The target is an alpha/beta hydrolase fold-3 domain-containing protein.

Target sequence: MPLEPRLRPILALARLNQEAPDTPMAVRRANSARVSKSLGGLGMRPGPEPSTTIDRAVPVDGGQITVRIYTPPGTGPFPLYVFLHGGGWCIGNIDERNPRCRAVAAGAQCVVASVDYRLAPENQFPTGFNDCYQAMVWLIAHAHELNIDPSKIAIGGESAGANLAAAVCLRARDENGPSICHQWLDVPATDATMSQSGYREVADGYLLDRALLEIYFDHYLPDPALRTDPSVSPLLAASHAGLPSAWIMSAEFDRLRGDAVAYADALRAAGVPVEHTRLDGHVHASFALTRLLPSSRAYEEAAIAALARAFRSAPE

Starting binder: DDDDDLLAFLREAARLVVEEGGGPSPEEALDKIMDVFEEFDDDDDDEELVEMVKKAYNEFLSKQ

Computed backbone of the complex, before any changes:
């Protein structure tokens, strides 16, 4: 399938703005935030306004983090969707995806909790992973005050955030933690050994190149031996049985395409219900361009509908 | 409309290239943009999109 025609000029300009390989991560993070602030509203539909949006300070090991809580109109209690932003564990923030969180809160009639987990390399694995898990536990413990139905919990995210969501599902299962009914994994990283088919099938030149992924893993992980740890590479867990039903999306022109396919296959082989969608003509992050691409809008609507169905099907 | 939204996005993206990209010449930047379109070997739709990118880039440069 050819690259989406409207992505071609976007790709052309983005290639000219790529950073040198030795650019410090603090500079990369600042640049990414500046680019997102300039382009976010031009690329993304704003989403319906929630009834409330509040920031809560949530205690975690060694500090506290912000969790932004979007409550839809209506009576409640609402299901909870825990959202984990992308950015290679090293960049990104909760402001960048306000539009997604608003769209999900309205479309699935759920409370959305966007977790501002601590970033690498200042806070290398497992800090951000622990933050995500501890934030979910905190939200459930405060469900009554937050108007959340604690029997209906889903988790998800994008890229590195999808990686964290999958890892949280494994931990919850293995530690007899909270019951999670659904996982929503957009363009997930699932195998930090960089061994899946996308690394062979997809060329560099679509922005998330092999070298950039190496930079992210090197900053995220204090020890390269951790690339096989199931909390870093959820594909490599000994068992995928008993994990939540999954919605998984892959992009055609994405080095991580094979990670998504392999994880969908592993979940299905373990008896987990999975819906996998591939966005043909897309690159890693283009699904977010809901103002620019009809296919991105259609995807968002379909994925939100799947989340809503998962909440209705969850045991009470 | 969708074309107006894309042009607005491309205009701001072009501004970011000039201010943050550390600057190939305007001619070199346009050549690299054209290399991307050549990679996809598509016919008539590419001409309109190429002109949109050139327009966005040139409009930013003229306001400096």
């Amino acid at each position: 399938m050819p690259l989406e025609p409207r992505l071609r000029p976007i790709l052309a300009l983005a290639r000219l703005n790529q950073e040198a390989p030795d650019t410090p991560m603090a500079v990369r993070r600042a640049n990414s935030a500046r680019v997102s602030k300039s382009l976010g509203g031009l690329g993304m539909r704003p989403g319906p306004e929630p009834s409330t949006t509040i920031d809560r300070a949530v205690p975690v090991d060694g500090g506290q983090i912000t969790v932004r809580i979007y409550t839809p109109p209506g009576t409640g209690p609402f299901p909870l969707y825990v959202f984990l932003h992308g950015g290679g564990w090293c960049i990104g923030n909760i402001d960048e995806r306000n539009p997604r969180c608003r769209a999900v809160a309205a479309g699935a009639q759920c409370v959305v909790a966007s977790v501002d987990y601590r970033l690498a390399p200042e806070n290398q694995f497992p800090t951000g992973f622990n933050d995500c898990y501890q934030a979910m536990v905190w939200l459930i413990a405060h469900a009554h005050e937050l108007n959340i139905d604690p029997s209906k919990i889903a988790i998800g995210g994008e890229s590195a955030g999808a990686n964290l969501a999958a890892a949280v599902c494994l931990r919850a299962r293995d530690e007899n933690g909270p019951s999670i009914c659904h996982q929503w994994l957009d363009v997930p990283a699932t195998d930090a050994t960089m061994s899946q088919s996308g690394y062979r099938e997809v060329a560099d030149g679509y922005l998330l190149d092999r070298a950039l992924l190496e930079i992210y893993f090197d900053h995220y992980l204090p020890d390269p031996a951790l690339r096989t740890d199931p909390s870093v590479s959820p594909l490599l867990a000994a068992s995928h049985a008993g994990l939540p039903s999954a919605w998984i999306m892959s992009a055609e022109f994405d080095r991580l395409r094979g990670d998504a396919v392999a994880y969908a296959d592993a979940l299905r082989a373990a008896g987990v219900p999975v819906e996998h969608t591939r966005l043909d003509g897309h690159v890693h992050a283009s699904f977010a361009l809901t103002r620019l691409l009809p296919s991105s809008r259609a995807y968002e609507e379909a994925a939100i509908a799947a989340l809503a169905r998962a909440f209705r099907s969850a045991p009470e | 409309d969708d074309d107006d939204d894309l042009l607005a996005f491309l205009r701001e993206a072009a501004r970011l290239v000039v201010e943050e990209g550390g600057g190939p010449s305007p001619e070199e930047a346009l050549d690299k943009i054209m290399d991307v379109f050549e990679e996809f070997d598509d016919d008539d739709d590419d001409e309109e999109l190429v002109e949109m990118v050139k327009k966005a880039y040139n409009e930013f440069l003229s306001k400096q």

All structures and binding effects described here are computed predictions, not measurements.

## Candidate 1

Q: Binder Asp5 rests against target Arg291, Arg15 grazes target Ser38, and Phe37 covers target Arg8 and Pro9. What does D5E+R15L+F37T do?

A: Predicted binding is weaker, so the starting design remains the incumbent. Glu5 gains a salt bridge to target Arg291, but binder Leu15 makes no steady contact and Thr37 hardly reaches the surface. Lost packing may outweigh the new charge pair.

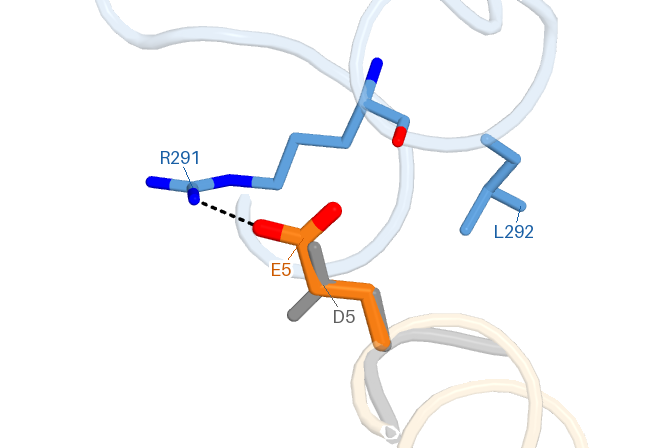
D5E beside target Arg291 and Leu292, with the old side chain gray, the new one orange and target residues blue. Only one of the repeated predictions is pictured each time, with dashes for its possible hydrogen bonds; the discussion ignores those that don't recur across predictions.

## Candidate 2

Q: Binder Phe9 nestles among target Ile10, Leu39, Leu42, Gly43 and Leu292, Glu12 hydrogen-bonds to target Ser38, and Val53 touches target Pro9. How does F9M+E12H+V53I fare?

A: It scores far below the incumbent. No reliable bound arrangement emerges, so contacts cannot explain the drop.

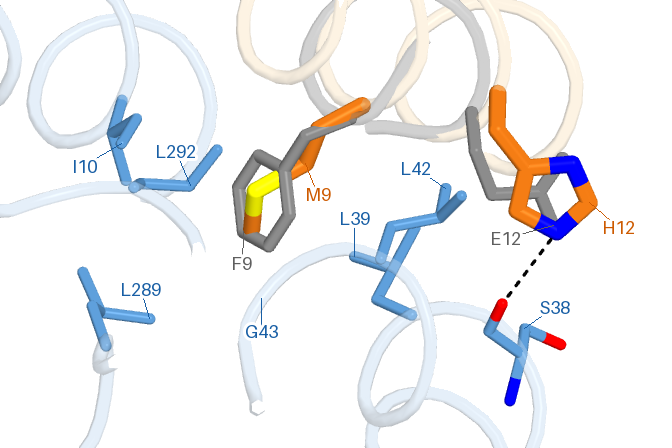
F9M+E12H near target Ile10, Ser38, Leu39 and Leu42.

## Candidate 3

Q: Binder Leu6, Leu10 and Val17 line a target helix, together touching its Arg6, Pro9, Ile10, Leu13 and Leu16. What about L6Q+L10E+V17I?

A: It is predicted to bind far worse and cannot be placed confidently. Polar replacements for the leucines probably suit this largely greasy stripe poorly.

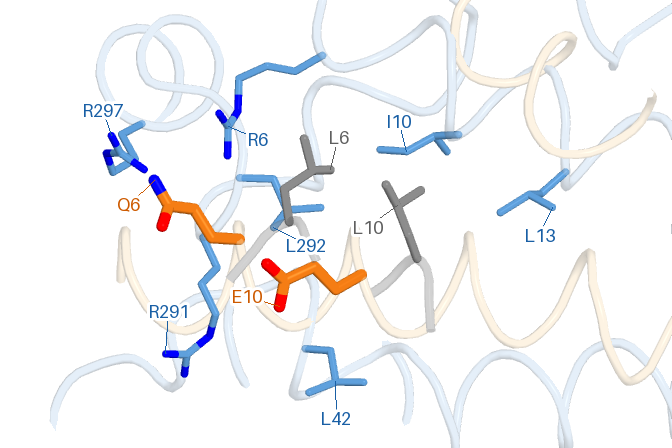
L6Q+L10E overlaid on the earlier pose, near target Arg6, Ile10 and Leu13.

## Candidate 4

Q: F9L+L10F+F37N alters binder Phe9 in its hydrophobic pocket, Leu10 against target Pro9, Ile10 and Leu13, and Phe37 against target Arg8 and Pro9. What happens?

A: The candidate scores below the incumbent. Binder Phe10 keeps the leucine's partners, Leu9 loses target Gly43, and Asn37 trades packing for a hydrogen bond to target Arg8. Reduced hydrophobic coverage is a plausible cause.

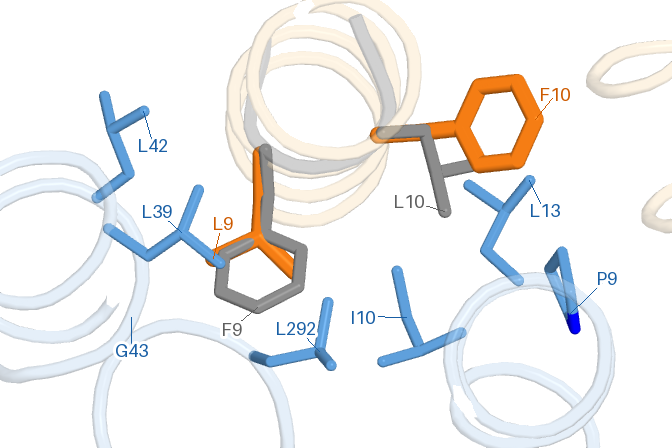
F9L+L10F against target Pro9, Ile10, Leu13 and Gly43.

## Candidate 5

Q: Binder Leu6 touches target Arg6 and Ile10, Ala8 brushes target Leu42, and Glu12 lies across target Ser38, Leu39 and Leu42. Where does L6K+A8V+E12R land?

A: Far below the incumbent, without a dependable pose. Added positive charge may be unwelcome at this arginine-rich site.

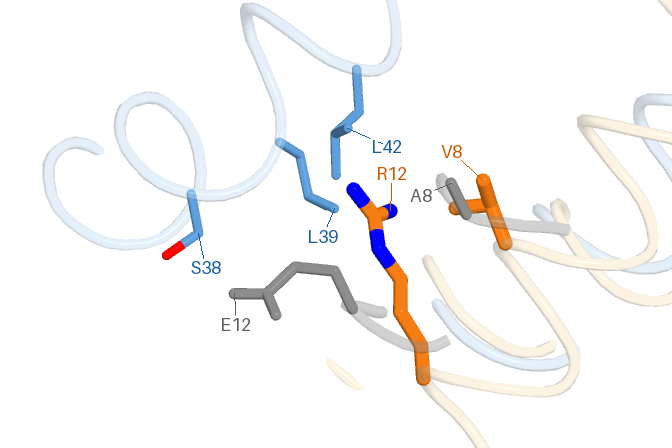
A8V+E12R overlaid on the earlier pose, beside target Ser38, Leu39 and Leu42.

## Candidate 6

Q: Binder Asp2 engages target Arg6 and Arg297, Phe9 occupies its pocket, and Leu16 meets target Val35, Ser38 and Leu39. What follows from D2N+F9L+L16P?

A: Predicted binding is much weaker, and the pose is uncertain. Proline may disrupt the binder's first helix, though its effect is not isolated.

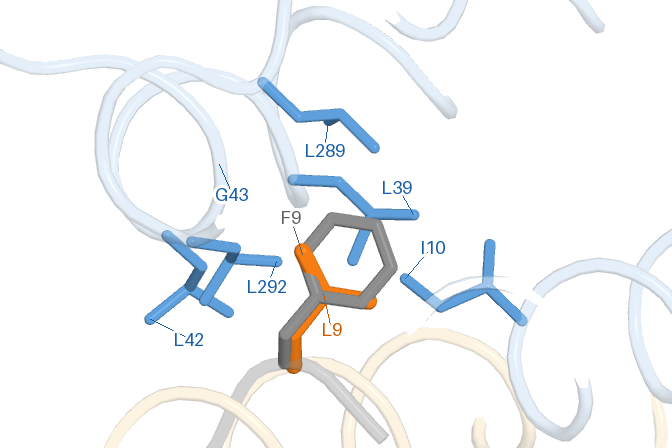
F9L among target Ile10, Leu39, Leu42 and Leu292.

## Candidate 7

Q: Binder Leu6 contacts target Arg6 and Ile10, Leu16 adjoins target Val35, and Val36 meets target Ala12 and Arg15. How does L6D+L16W+V36Q compare?

A: It is predicted to bind far more weakly, with no trustworthy placement. Polar groups replace two hydrophobic contacts, and tryptophan might crowd its neighbors.

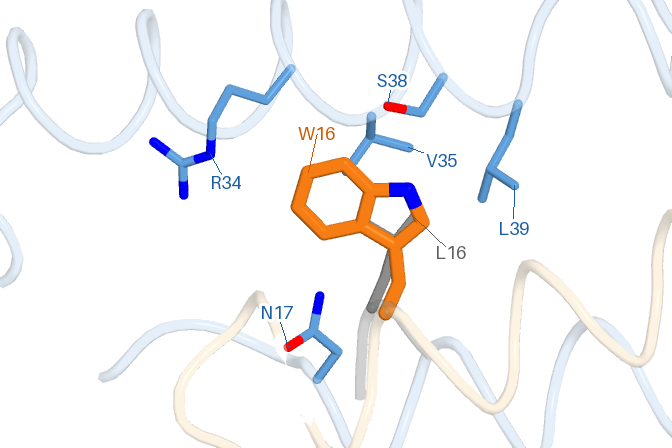
L16W near target Arg34, Val35, Ser38 and Leu39.

## Candidate 8

Q: In the binder's second helix, Ile33 touches target Ala12, Leu13 and Leu16, and Val36 touches target Ala12 and Arg15. Binder loop residue Asp41 has no steady partner. What does I33A+V36I+D41G bring?

A: Predicted binding is much stronger, making this the new incumbent. Binder Ala33 largely withdraws, Ile36 additionally reaches target Leu16, and Gly41 skims target Arg8, which gains a backbone hydrogen bond with binder Phe37. Redistributing bulk may seat the helix better, but no single substitution can take the credit.

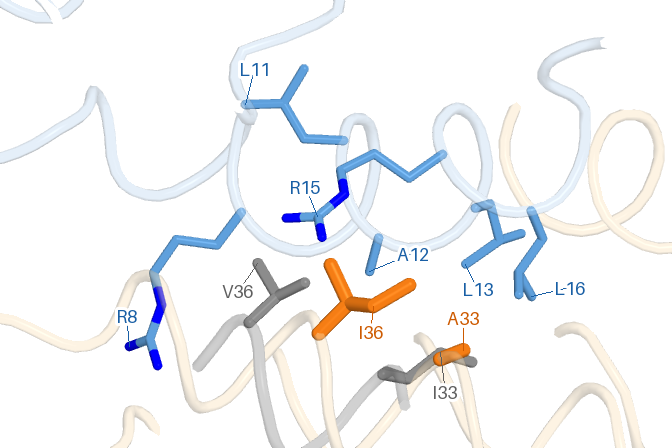
I33A+V36I facing target Ala12, Leu13, Arg15 and Leu16.

## Candidate 9

Q: Binder Leu6 sits by target Arg6 and Ile10, Ala13 by target Leu13 and Leu39, and Phe37 by target Arg8 and Pro9. What about L6F+A13K+F37I?

A: It is predicted to bind worse. All three keep their packing partners, and Lys13 adds target Ala14. However, the backbone hydrogen bond to target Arg8 disappears, and binder Leu10 loses target Ile10 and Leu13, perhaps lifted away by bulkier neighbors.

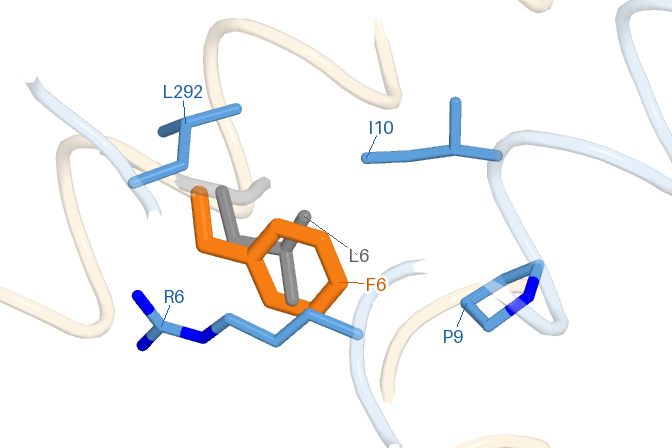
L6F beside target Arg6, Pro9 and Ile10.

## Candidate 10

Q: Binder Glu12 bonds to target Ser38, Gly41 lightly touches target Arg8, and binder Asp44 has no lasting contact. How does E12S+G41L+D44L do?

A: It scores far below the incumbent. Binder Ser12 loses the hydrogen bond and most packing, probably because it is too short. Neither leucine engages the target, and binder Phe37 loses its backbone bond to target Arg8.

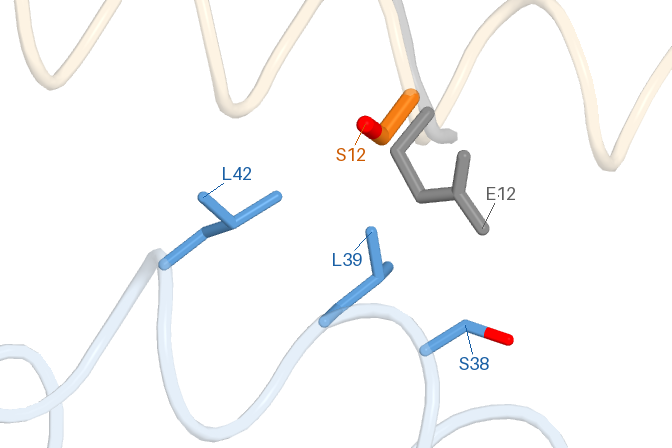
E12S opposite target Ser38, Leu39 and Leu42.

## Candidate 11

Q: Binder Leu10 presses on target Pro9, Ile10 and Leu13, Ala14 grazes target Leu13, and Leu16 meets target Val35, Ser38 and Leu39. What comes of L10P+A14D+L16V?

A: Much weaker predicted binding, with no convincing pose. Proline is again a suspect, since it cannot donate the backbone hydrogen bond a helix needs.

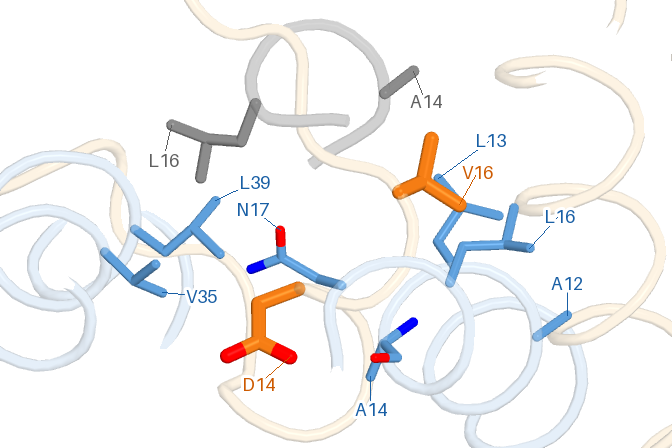
A14D+L16V overlaid on the earlier pose, near target Leu13, Val35 and Leu39.

## Candidate 12

Q: L6F+E12I+I36L replaces binder Leu6 by target Arg6 and Ile10, Glu12 by target Ser38, and Ile36 by target Ala12, Arg15 and Leu16. What is the effect?

A: The candidate is predicted to bind far worse. Packing persists at all three positions, but Ile12 cannot hydrogen-bond to target Ser38. As in the previous design with Phe6, binder Leu10 loses target Ile10 and Leu13. Either loss could contribute.

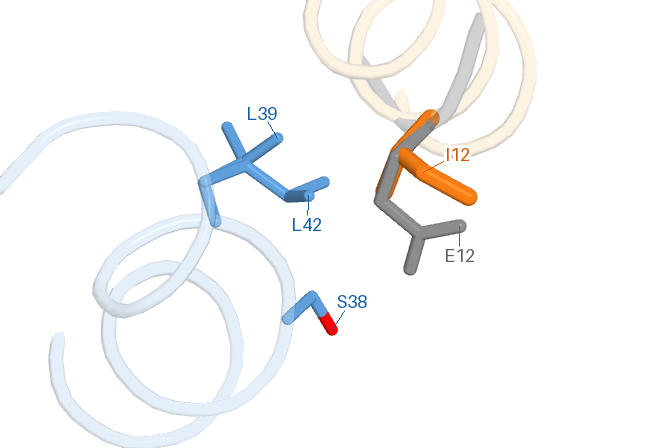
E12I against target Ser38, Leu39 and Leu42.

## Candidate 13

Q: Binder Lys32 leans on target Leu16, Leu49 touches target Pro5, and binder Asp45 lacks a steady partner. How does K32Y+D45Q+L49D fare?

A: Predicted binding is far weaker, and the pose shifts. Tyr32 adds target Ala12, but binder Gln45 and Asp49 make no stable contact, and Ile36 loses its packing. Unseating the second helix probably costs more than tyrosine gains.

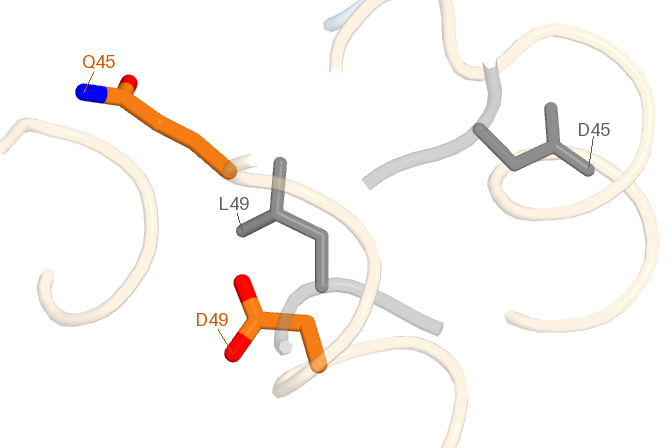
D45Q+L49D with the old binder overlaid on the new pose and no target residue close enough to draw.

## Candidate 14

Q: Binder Leu6 touches target Arg6 and Ile10, Glu20 pairs with target Arg34, and Phe37 covers target Arg8 and Pro9. What does L6R+E20I+F37Y do?

A: It scores far below the incumbent. The new arginine approaches target Arg6, which loses its bonds to binder Asp2 and Asp3, suggesting charge repulsion. Binder Ile20 exchanges a salt bridge for packing, while Tyr37 lacks the backbone bond to target Arg8.

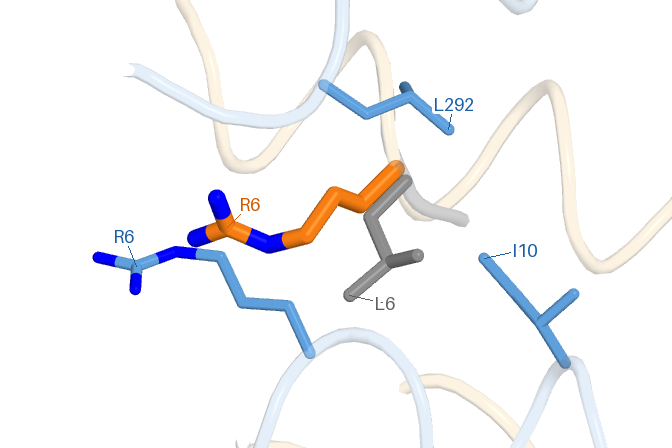
L6R near target Arg6, Ile10 and Leu292.

## Candidate 15

Q: Binder Lys32 touches target Leu16, binder Met34 has no regular partner, and Phe40 sits among target Leu3, Arg8, Leu11 and Tyr206. What about K32Q+M34L+F40Y?

A: It is predicted to bind more tightly and becomes the incumbent. Binder Tyr40 retains the ring's packing and adds hydrogen bonds to target Arg15 and the backbone of target Gly205. Contacts at binder positions 32 and 34 are unchanged, so the hydroxyl is a plausible contributor, though untested alone.

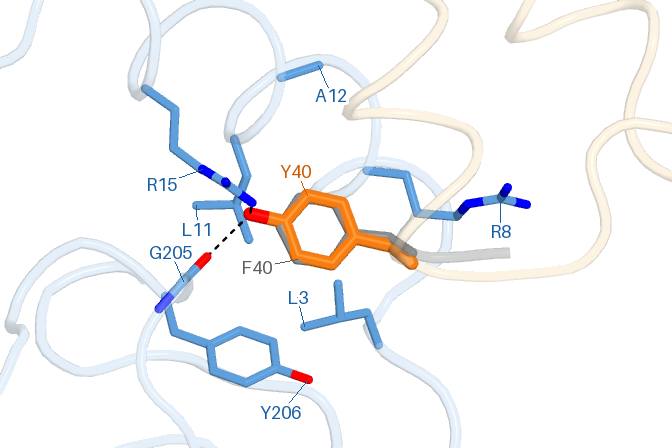
F40Y among target Leu3, Arg15, Gly205 and Tyr206.

## Candidate 16

Q: Binder Glu27 makes no steady contact, Phe37 engages target Arg8 and Pro9, and Tyr57 touches target Leu13. Where does E27T+F37I+Y57F land?

A: It scores above the incumbent and replaces it. Binder Ile37 keeps the packing and backbone bond while adding target Ala12, Phe57 still meets target Leu13, and binder Thr27 stays unengaged. F37I also appears in the lower-scoring candidate 9, so the accompanying residues probably matter.

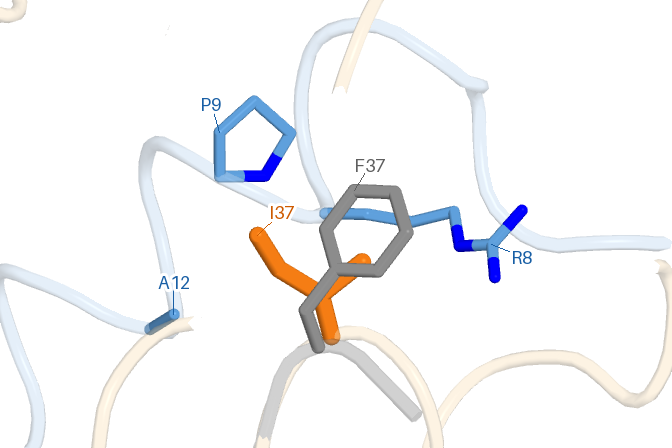
F37I beside target Arg8, Pro9 and Ala12.

## Candidate 17

Q: Binder Leu6 contacts target Arg6 and Ile10, Ile36 spans target Ala12, Arg15 and Leu16, and Phe57 meets target Leu13. How does L6E+I36E+F57M compare?

A: It is predicted to bind much more weakly. Glu36 forms a salt bridge with target Arg15 but loses target Leu16, Glu6 loses target Ile10, and binder Met57 disengages. Charge pairing apparently cannot replace this hydrophobic packing.

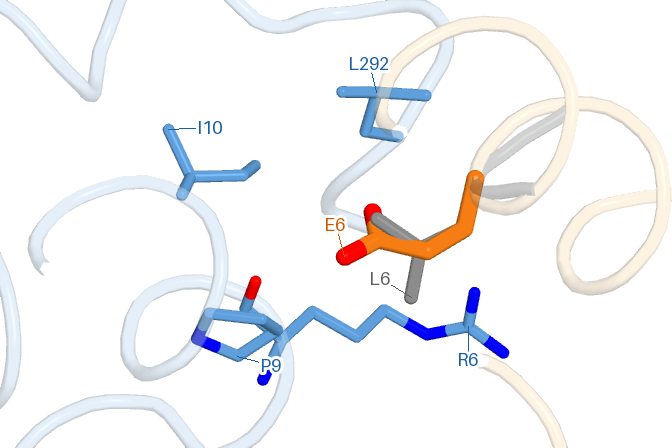
L6E beside target Arg6, Pro9 and Ile10.

## What this target wants

Candidate 16 is the best design, carrying forward the substitutions of candidates 8 and 15. Its predicted binding is far stronger than the starting binder's, with a confidently modelled interface.

Final binder: DDDDDLLAFLREAARLVVEEGGGPSPTEALDQALDIIEEYGDDDDDEELVEMVKKAFNEFLSKQ

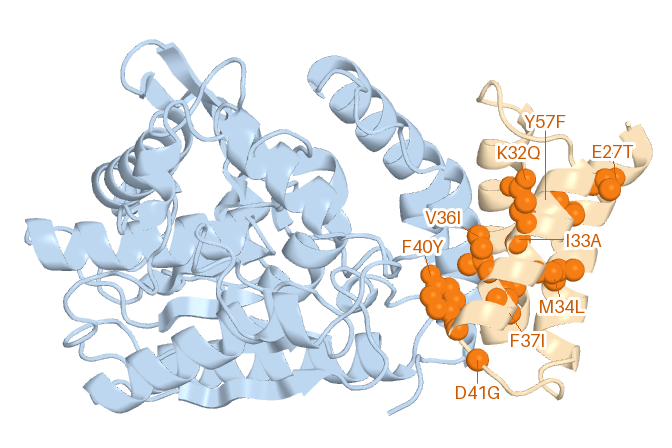
The final complex, with the target pale blue, the binder pale orange and side chains that differ from the start as orange spheres.

The predictions favor a hydrophobic face edged with polar partners. On the binder's first helix, that means Leu6, Phe9, Leu10, a small Ala13 and Leu16 covering the patch around target Ile10, Leu13 and Leu39. Binder Glu12 supplies both packing and a hydrogen bond to target Ser38. Every candidate altering these positions scores lower, though always with several substitutions at once.

On the binder's second helix, the favored combination is a small Ala33, branched Ile36 and Ile37, and Tyr40, which both packs and hydrogen-bonds, followed by Gly41. The third helix contributes hydrophobic Leu49, Val53 and Phe57. Around the rim, binder Asp2, Asp3, Glu20, Glu39 and Asp46 pair with target arginines.

The predictions argue against proline within the first helix, positive charge beside target Arg6, and trading hydrophobic contacts for charged side chains, even where a salt bridge is within reach.